# Changes to a nanobody against a nucleotidyltransferase domain protein

The chemical problem at this site is that acidic side chains, which are costly to pull out of water, lie among hydrophobic patches and exposed backbone. A binder has to cover the nonpolar surface without leaving the polar groups unpartnered. The target is a nucleotidyltransferase domain-containing protein from Candidatus Chrysopegis kryptomonas, and the binder is a 121-residue nanobody. All structures and binding outcomes here are computed predictions, not measurements.

Target sequence: MVRKWKWELYLNSIEKLAIEKLKNELLKIDGVVKVILFGSKVRGDFPRKSSIKSGESDIDILIIIEDLSSKDAVIKCVSEIELEYDIVLSPVIYTLKEYETNLKLKSPFFERIENEGISLL

Starting nanobody: QVQLVESGGGLVQAGGSLRLSCAASGYTDSIFYMGWFRQAPGKEREGVAAMLWSNGYTLYADSVKGRFTISRDKGKNTVYLQMDSLKPEDTATYYCAATVYYGGRRKSRHWGQGTQVTVSS

Predicted starting complex, target first:
């Protein structure tokens, strides 16, 4: 089950704005089915001192699309937000069929998403 | 690790042109994009242009569209920024950036040392 939120979300103010903009732009793309935050910004196990270059932490985002026809548009959208907001986004993109297959097989990554992920849609 | 070496900065009069280059070495097989950011004294760093490495799509900040062109030599892992019709407000330190996948999924961003561009009126 994808976890709903609140106190475990470790985004700064710029990152929150970027994620809200990303959500809104992704909703304009036909075929985007799910958008799920996961990883260290959800768990809070990233370096907290951003002044260290090696400590720059990315924002992990799972994006499920109906089929591959939307993939290029999604990648472009994510990259535009990165450029605009000066942040690092790490998109992981699967088709709905791939996502459903992996859930049935109980693949470790997708079980982790069910336990830790925060849905944006 | 990825190392980025920039060159091509300098002093130029308004209306002039400069061409920046940035060569990537090290773990370059997993480049997601390469691009350029800039920072003027007392201002926040901002994205200028980027190129998605898989398909060659280009992205530009609105302030430089039509004046700046990003290009690459993929075989040399090198990105170029042709800056035409330069204005005093383009004065900044220009930084090359590359994002790479690390371990197949994790994306991190690496920076060059910066090269100064000064546009005099």

Numbering is sequential along each chain, with no antibody scheme, and residues are the nanobody's unless marked as the target's. At the start, CDR3 runs along a target strand and the neighboring acidic loops, while CDR1, CDR2 and the framework meet a helix and its end. Each mutant is compared with the working design, the best so far.

1. The first change is p.Leu59Asp, in CDR2, where leucine rests against the target's helix at Lys76, Ser79 and Glu80. Predicted affinity falls sharply. No reliable binding mode emerges, plausibly because a nonpolar contact gives way to a carboxylate beside target Glu80.

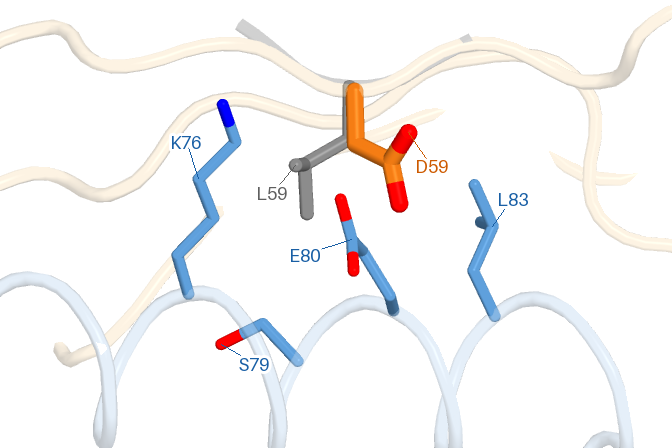
The p.Leu59Asp change is overlaid on the earlier pose, with the old side chain gray, the new one orange, and target Lys76, Ser79, Glu80 and Leu83 blue. Each close-up shows one of several predicted models, with close polar atoms joined by dashes; the text goes by what most predictions agree on, which may be fewer bonds.

2. Next comes p.Phe32Leu/p.Arg105Tyr/p.Arg106Lys/p.Lys107Tyr. Phe32 in CDR1 touches target Ile75. In CDR3, Arg105 lies on target Val92 and Phe109, Arg106 grazes the surface, and Lys107 pairs with target Glu82 and hydrogen-bonds to the strand. Predicted affinity drops steeply, and the nanobody cannot be placed with confidence. Losing the charge at 107 is one possible cause.

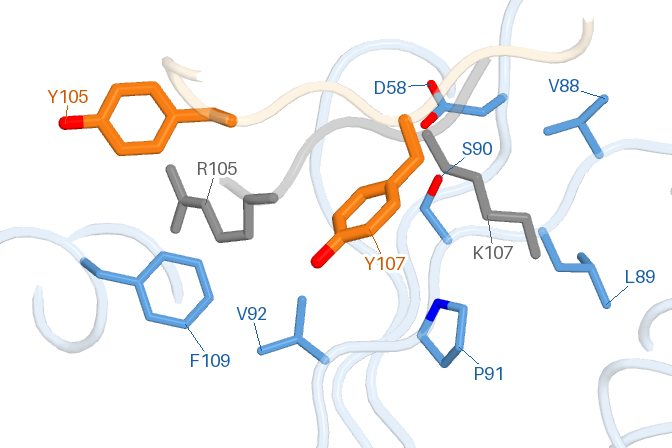
An overlay on the earlier pose shows p.Arg105Tyr/p.Lys107Tyr near target Leu89, Ser90, Val92 and Phe109.

3. In p.Ala50Ser/p.Leu59Ala/p.Arg105Lys/p.Arg106Gln, the packing residues Leu59 and Arg105 change along with Arg106 and Ala50, which just reaches target Leu83. The result is a large fall in predicted affinity. There is no dependable complex to inspect, though reduced packing may contribute.

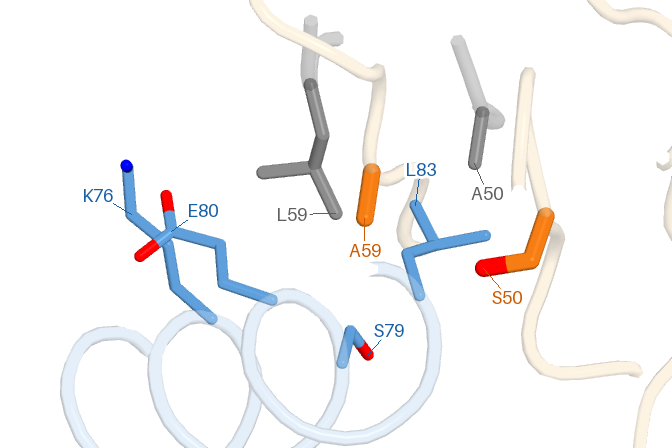
The p.Ala50Ser/p.Leu59Ala changes appear beside target Lys76, Ser79, Glu80 and Leu83.

4. The single change p.Arg105His replaces the arginine lying on target Val92 and Phe109. Predicted affinity rises, and this becomes the working design. His105 sits against target Phe38 and Val92 and hydrogen-bonds to target Asp60. Arg106 gains salt bridges to target Asp58 and Asp60, and Trp111 a hydrogen bond to target Glu56. A ring with a polar edge probably suits this border between hydrophobic and acidic surface.

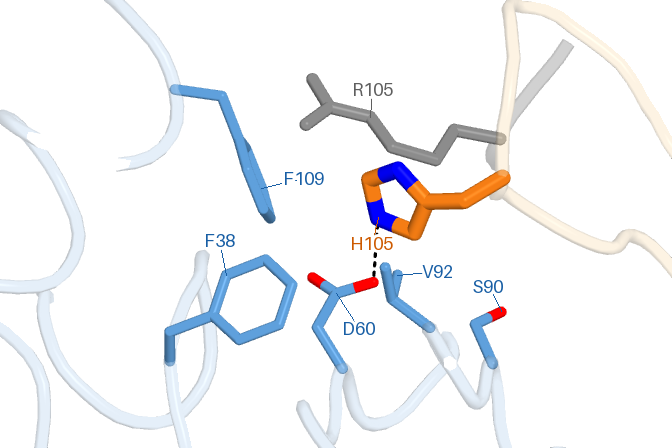
Target Phe38, Asp60, Val92 and Phe109 surround p.Arg105His.

5. With p.Leu59Arg/p.Arg106Val/p.Arg109Tyr, the changes cover Leu59 on the helix, the newly paired Arg106, and Arg109 in CDR3, which bridges target Glu56 and Asp86. Predicted affinity falls far below that of the working design. No clear pose remains, perhaps because target acids lose their countercharges.

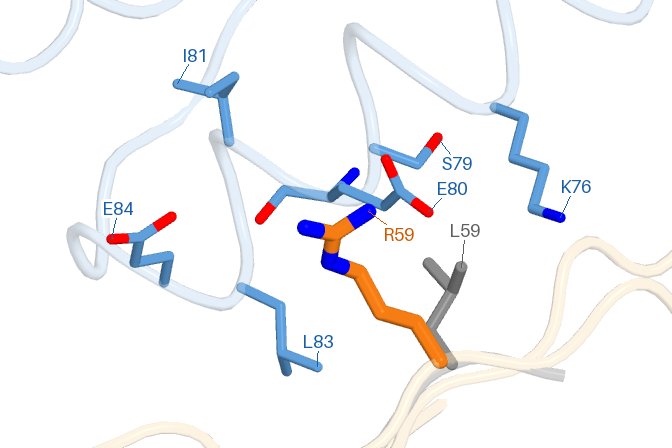
Here p.Leu59Arg is laid onto the earlier pose beside target Lys76, Glu80 and Leu83.

6. The mutant p.Arg109Pro alters only Arg109, which lies against target Val88 as well as making those salt bridges. Predicted affinity plunges, with no convincing complex. Proline removes the charge and the backbone NH and restricts the loop, any of which could be responsible.

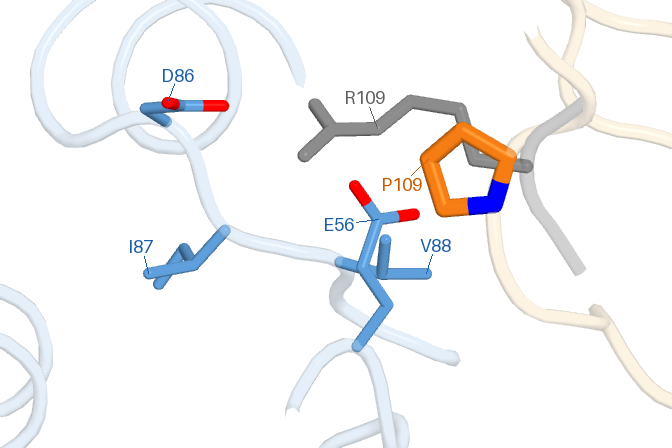
Superimposed on the earlier pose, p.Arg109Pro faces target Glu56, Asp86, Ile87 and Val88.

7. The next mutant is p.Asn55Asp/p.Thr58Ala/p.His105Tyr/p.Lys107Arg. In CDR2, Asn55 brushes target Asp72 and Thr58 has no lasting contact. His105 bonds to target Asp60, and Lys107 to target Glu82 and the strand. Predicted affinity rises, and all four changes are carried forward. Tyr105 spreads over target Phe38, Asp60, Ser90, Val92 and Phe109. Arg107 keeps the salt bridge and strand bonds, touches target Pro91 and pairs backbone to backbone with target Ser57. Tyr33 in CDR1 now meets target Ser79 and Glu82, while the links from Arg106 to target Asp58 and from Trp111 to target Glu56 lapse. Asp55 and Ala58 stay clear of the target, so the CDR3 changes are the likelier contributors, though neither is isolated.

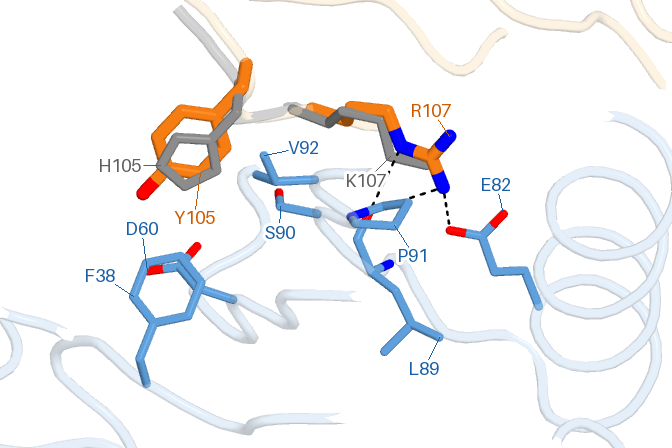
The p.His105Tyr/p.Lys107Arg changes are drawn with target Phe38, Asp60, Glu82, Pro91 and Val92.

8. In p.Tyr57Gly/p.Tyr102Leu/p.Tyr105Trp/p.Arg109Lys, Tyr57 starts on target Lys76, Tyr102 on target Glu56, and Tyr105 on its broad patch. Arg109 holds target Asp86 and the backbone of target Gly55 and Ile87. Predicted affinity falls heavily. Gly57 and Leu102 lose touch with the target, whereas Trp105 still covers the hydrophobic patch. Lys109 keeps the salt bridge without the backbone bonds, which suggests that charge is only part of what arginine supplies.

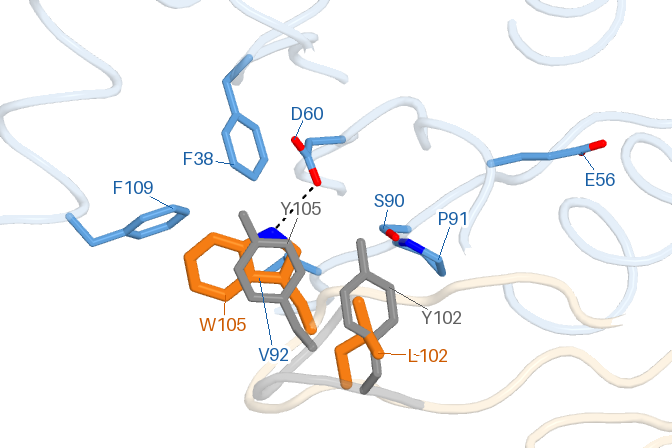
Target Phe38, Glu56, Asp60 and Phe109 accompany p.Tyr102Leu/p.Tyr105Trp.

9. The change p.Gly56Ser affects a CDR2 glycine with no stable target contact. Predicted affinity is essentially unchanged, and the working design stays. Serine finds no partner either, which probably explains the indifference.

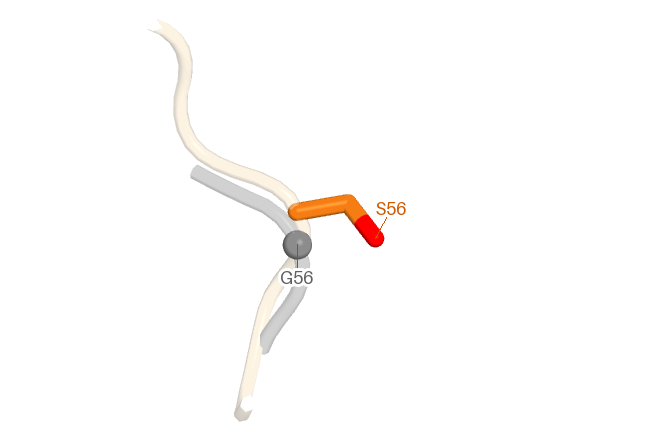
The p.Gly56Ser change is shown with no target residue near enough to draw.

10. Then comes p.Leu59His/p.Tyr102Asp/p.Arg106Gln. Leu59 touches target Ser79 and Glu80, Tyr102 touches target Glu56, and Arg106 pairs with target Asp60. Predicted affinity holds about level, and the changes are not kept. His59 preserves the packing, reaches target Leu83 and bonds to the backbone of target Ser79. Gln106 hydrogen-bonds to target Asp60, while Asp102 disengages. Modest gains and losses may be cancelling.

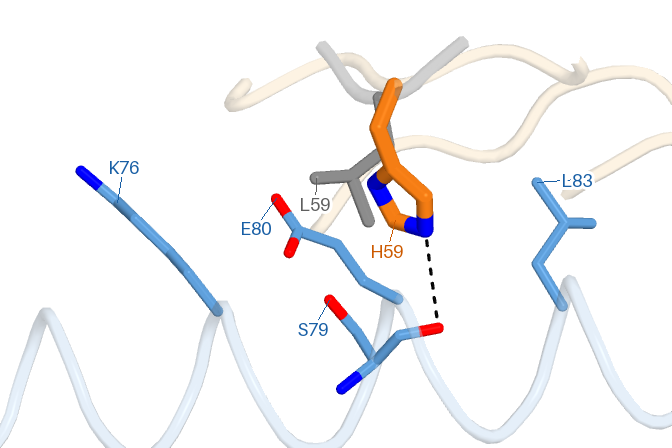
Here p.Leu59His sits by target Lys76, Ser79, Glu80 and Leu83.

11. The mutant p.Tyr105Ile/p.Arg107Pro/p.Ser108Thr alters the ring on the hydrophobic patch, the arginine paired with target Glu82, and a serine against target Glu56. A steep fall in predicted affinity follows, leaving the pose uncertain. Proline can offer neither a salt bridge nor a backbone NH to the strand, making it a reasonable suspect.

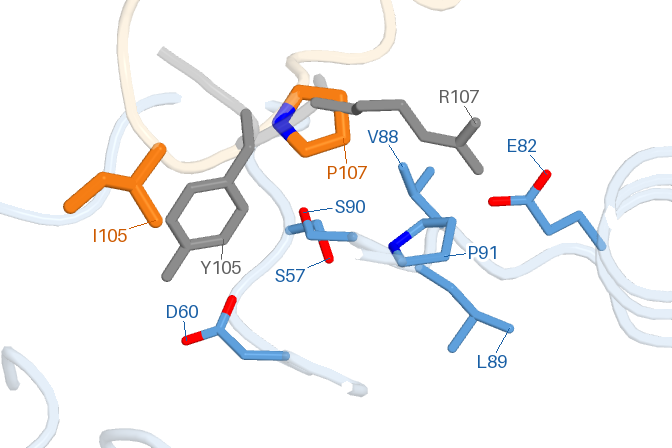
An overlay on the earlier pose places p.Tyr105Ile/p.Arg107Pro near target Asp60, Glu82, Leu89 and Ser90.

12. With p.Tyr57Glu/p.Arg107Leu/p.Ser108Tyr, the same arginine and serine change alongside Tyr57, which leans on target Lys76. Predicted affinity drops greatly, and no trustworthy pose results. Leucine cannot pair with target Glu82, and tyrosine at 108 may crowd the target's loop.

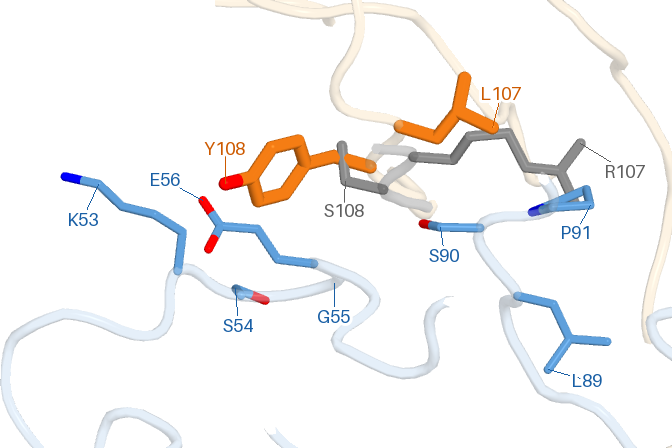
Laid onto the earlier pose, p.Arg107Leu/p.Ser108Tyr appears with target Gly55, Glu56, Leu89 and Ser90.

13. Next is p.Phe32Val/p.Leu52Tyr/p.Tyr102Phe/p.Arg109Phe. Phe32 rests on target Ile75, Leu52 skims the helix, Tyr102 meets target Glu56, and Arg109 pairs with target Asp86. Predicted affinity falls a long way. Without a settled complex the cause is unclear, but lost charge at 109 and added bulk at 52 are candidates.

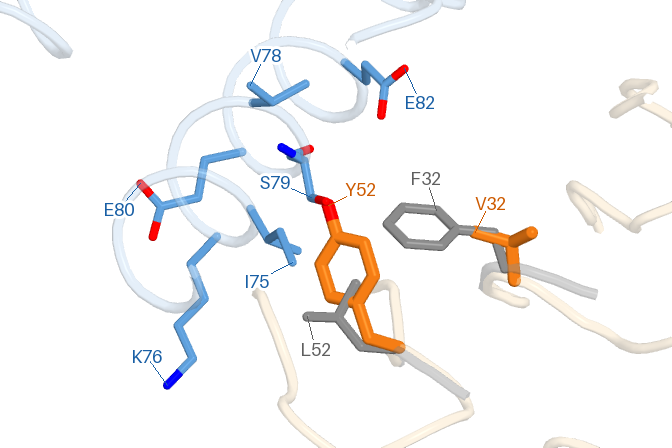
The p.Phe32Val/p.Leu52Tyr changes are overlaid on the earlier pose by target Ile75, Lys76 and Ser79.

14. In p.Tyr33Val/p.Tyr105Arg/p.Ser108His/p.Arg109Asn, Tyr33 begins hydrogen-bonded to target Glu82, while the CDR3 residues meet the hydrophobic patch and target Glu56 and Asp86. The loss of predicted affinity is large, and the binding mode is unresolved. Removing both the ring at 105 and the charge at 109 probably undermines CDR3's hold.

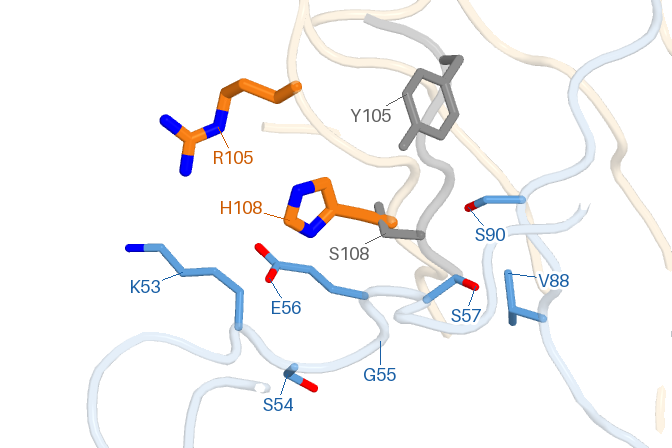
Superimposed on the earlier pose, p.Tyr105Arg/p.Ser108His lies near target Gly55, Glu56, Ser57 and Ser90.

15. The mutant p.Asp29Ser/p.Tyr33Ser/p.Tyr102Val replaces a CDR1 aspartate with no regular contact, Tyr33 on target Ser79 and Glu82, and Tyr102 on target Glu56. Predicted affinity rises, giving a new working design. None of the new residues steadily touches the target, and Arg106 gains a hydrogen bond to the backbone of target Ser57. The contacts do not readily explain the rise. Less negative charge or more room for CDR3 might help.

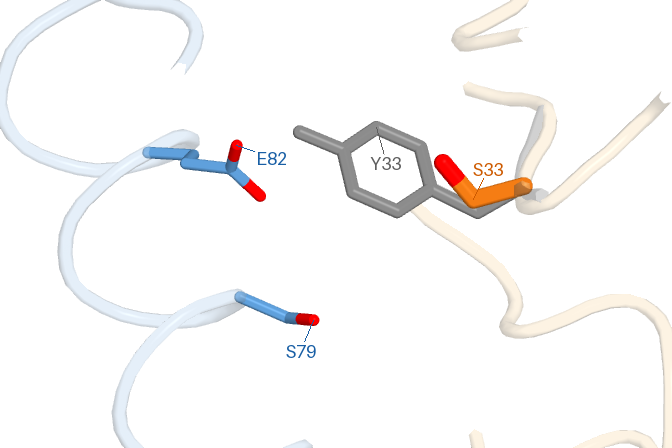
Target Ser79 and Glu82 are drawn beside p.Tyr33Ser.

16. With p.Ser33Tyr/p.Leu52Phe/p.Gly56Asp/p.Ala58Thr, the only old residue in contact is Leu52, which lightly brushes target Ile75, Lys76 and Ser79. Predicted affinity falls sharply. Phe52 packs against those residues and Tyr33 recovers its contacts, but Tyr105 leaves target Phe109, and Arg106 and Arg107 lose their bonds to target Ser57. Bulk against the helix may shift CDR3 out of place.

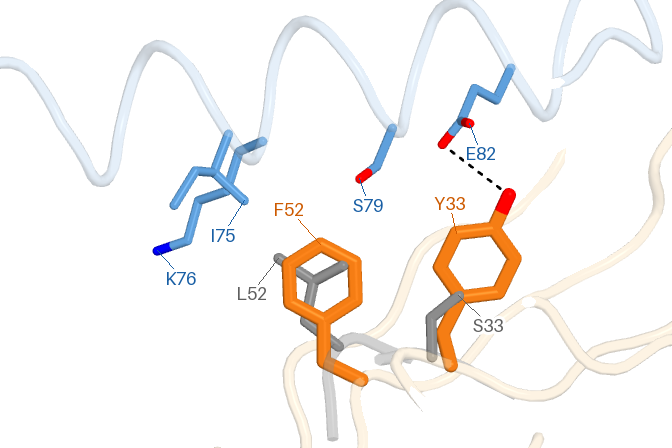
The p.Ser33Tyr/p.Leu52Phe changes face target Ile75, Lys76, Ser79 and Glu82.

17. The change p.Ala50Trp enlarges a CDR2 residue that scarcely reaches target Leu83. Predicted affinity falls. Trp50 does lie against that leucine, and CDR3 gains bonds to target Asp58, but Phe32 loses target Ile75, Tyr105 loses target Ser90, and Arg106 loses target Ser57. The indole seems to make its contact by nudging the rest of the interface.

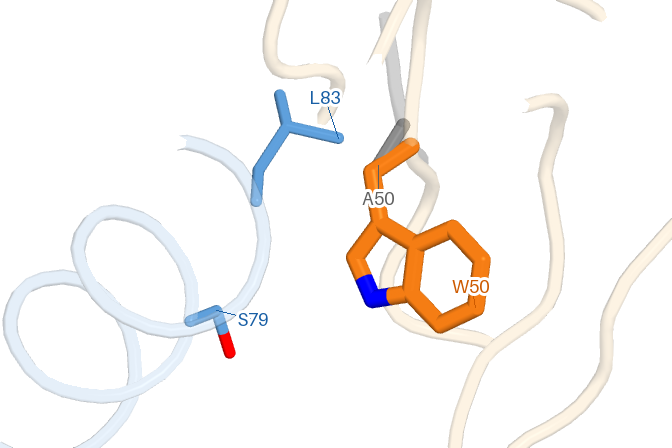
Here p.Ala50Trp is shown with target Ser79 and Leu83.

18. In p.Leu52Ile/p.Tyr105Asn/p.Arg106Lys/p.Arg109Asp, Leu52 starts at the helix, Tyr105 on the hydrophobic patch, and the arginines at target Asp60 and Asp86. Predicted affinity drops steeply, with no credible pose. Asp109 would probably repel target Asp86, and asparagine offers little of tyrosine's packing surface.

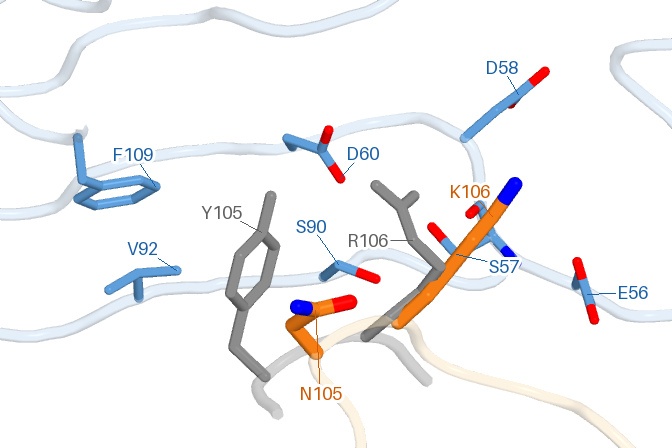
An overlay on the earlier pose shows p.Tyr105Asn/p.Arg106Lys near target Asp58, Asp60, Val92 and Phe109.

The best design is mutant 15, whose predicted affinity is far above that of the start and whose interface is modelled with confidence. It carries p.Asp29Ser/p.Tyr33Ser/p.Asn55Asp/p.Thr58Ala/p.Tyr102Val/p.Arg105Tyr/p.Lys107Arg.

Final nanobody: QVQLVESGGGLVQAGGSLRLSCAASGYTSSIFSMGWFRQAPGKEREGVAAMLWSDGYALYADSVKGRFTISRDKGKNTVYLQMDSLKPEDTATYYCAATVYVGGYRRSRHWGQGTQVTVSS

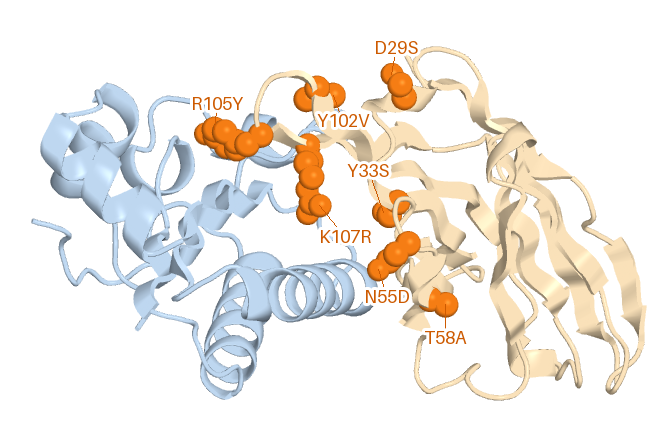
The whole final complex has the target pale blue, the nanobody pale orange, and side chains that differ from the start as orange spheres.

The predictions favor an interface carried by CDR3 residues 105 to 109. At 105 they favor a ring with a polar edge, histidine or tyrosine, over target Phe38 and Val92. Arginines at 107 and 109 pair with target Glu82 and Asp86 while bonding to target backbone, and a hydrogen-bond donor at 106 serves target Asp60. Every mutant that removes the positive charge at 107 or replaces Ser108 or Arg109 has much lower predicted affinity, although only p.Arg109Pro is tested alone.

Around this core, Phe32, Phe37, Tyr57 and Leu59 cover the target's helix, and framework Arg45 adds a countercharge for target Asp86. The predictions disfavor an acid at 59, proline at 109, and extra aromatic bulk toward the helix, where a new contact can come at the expense of existing ones.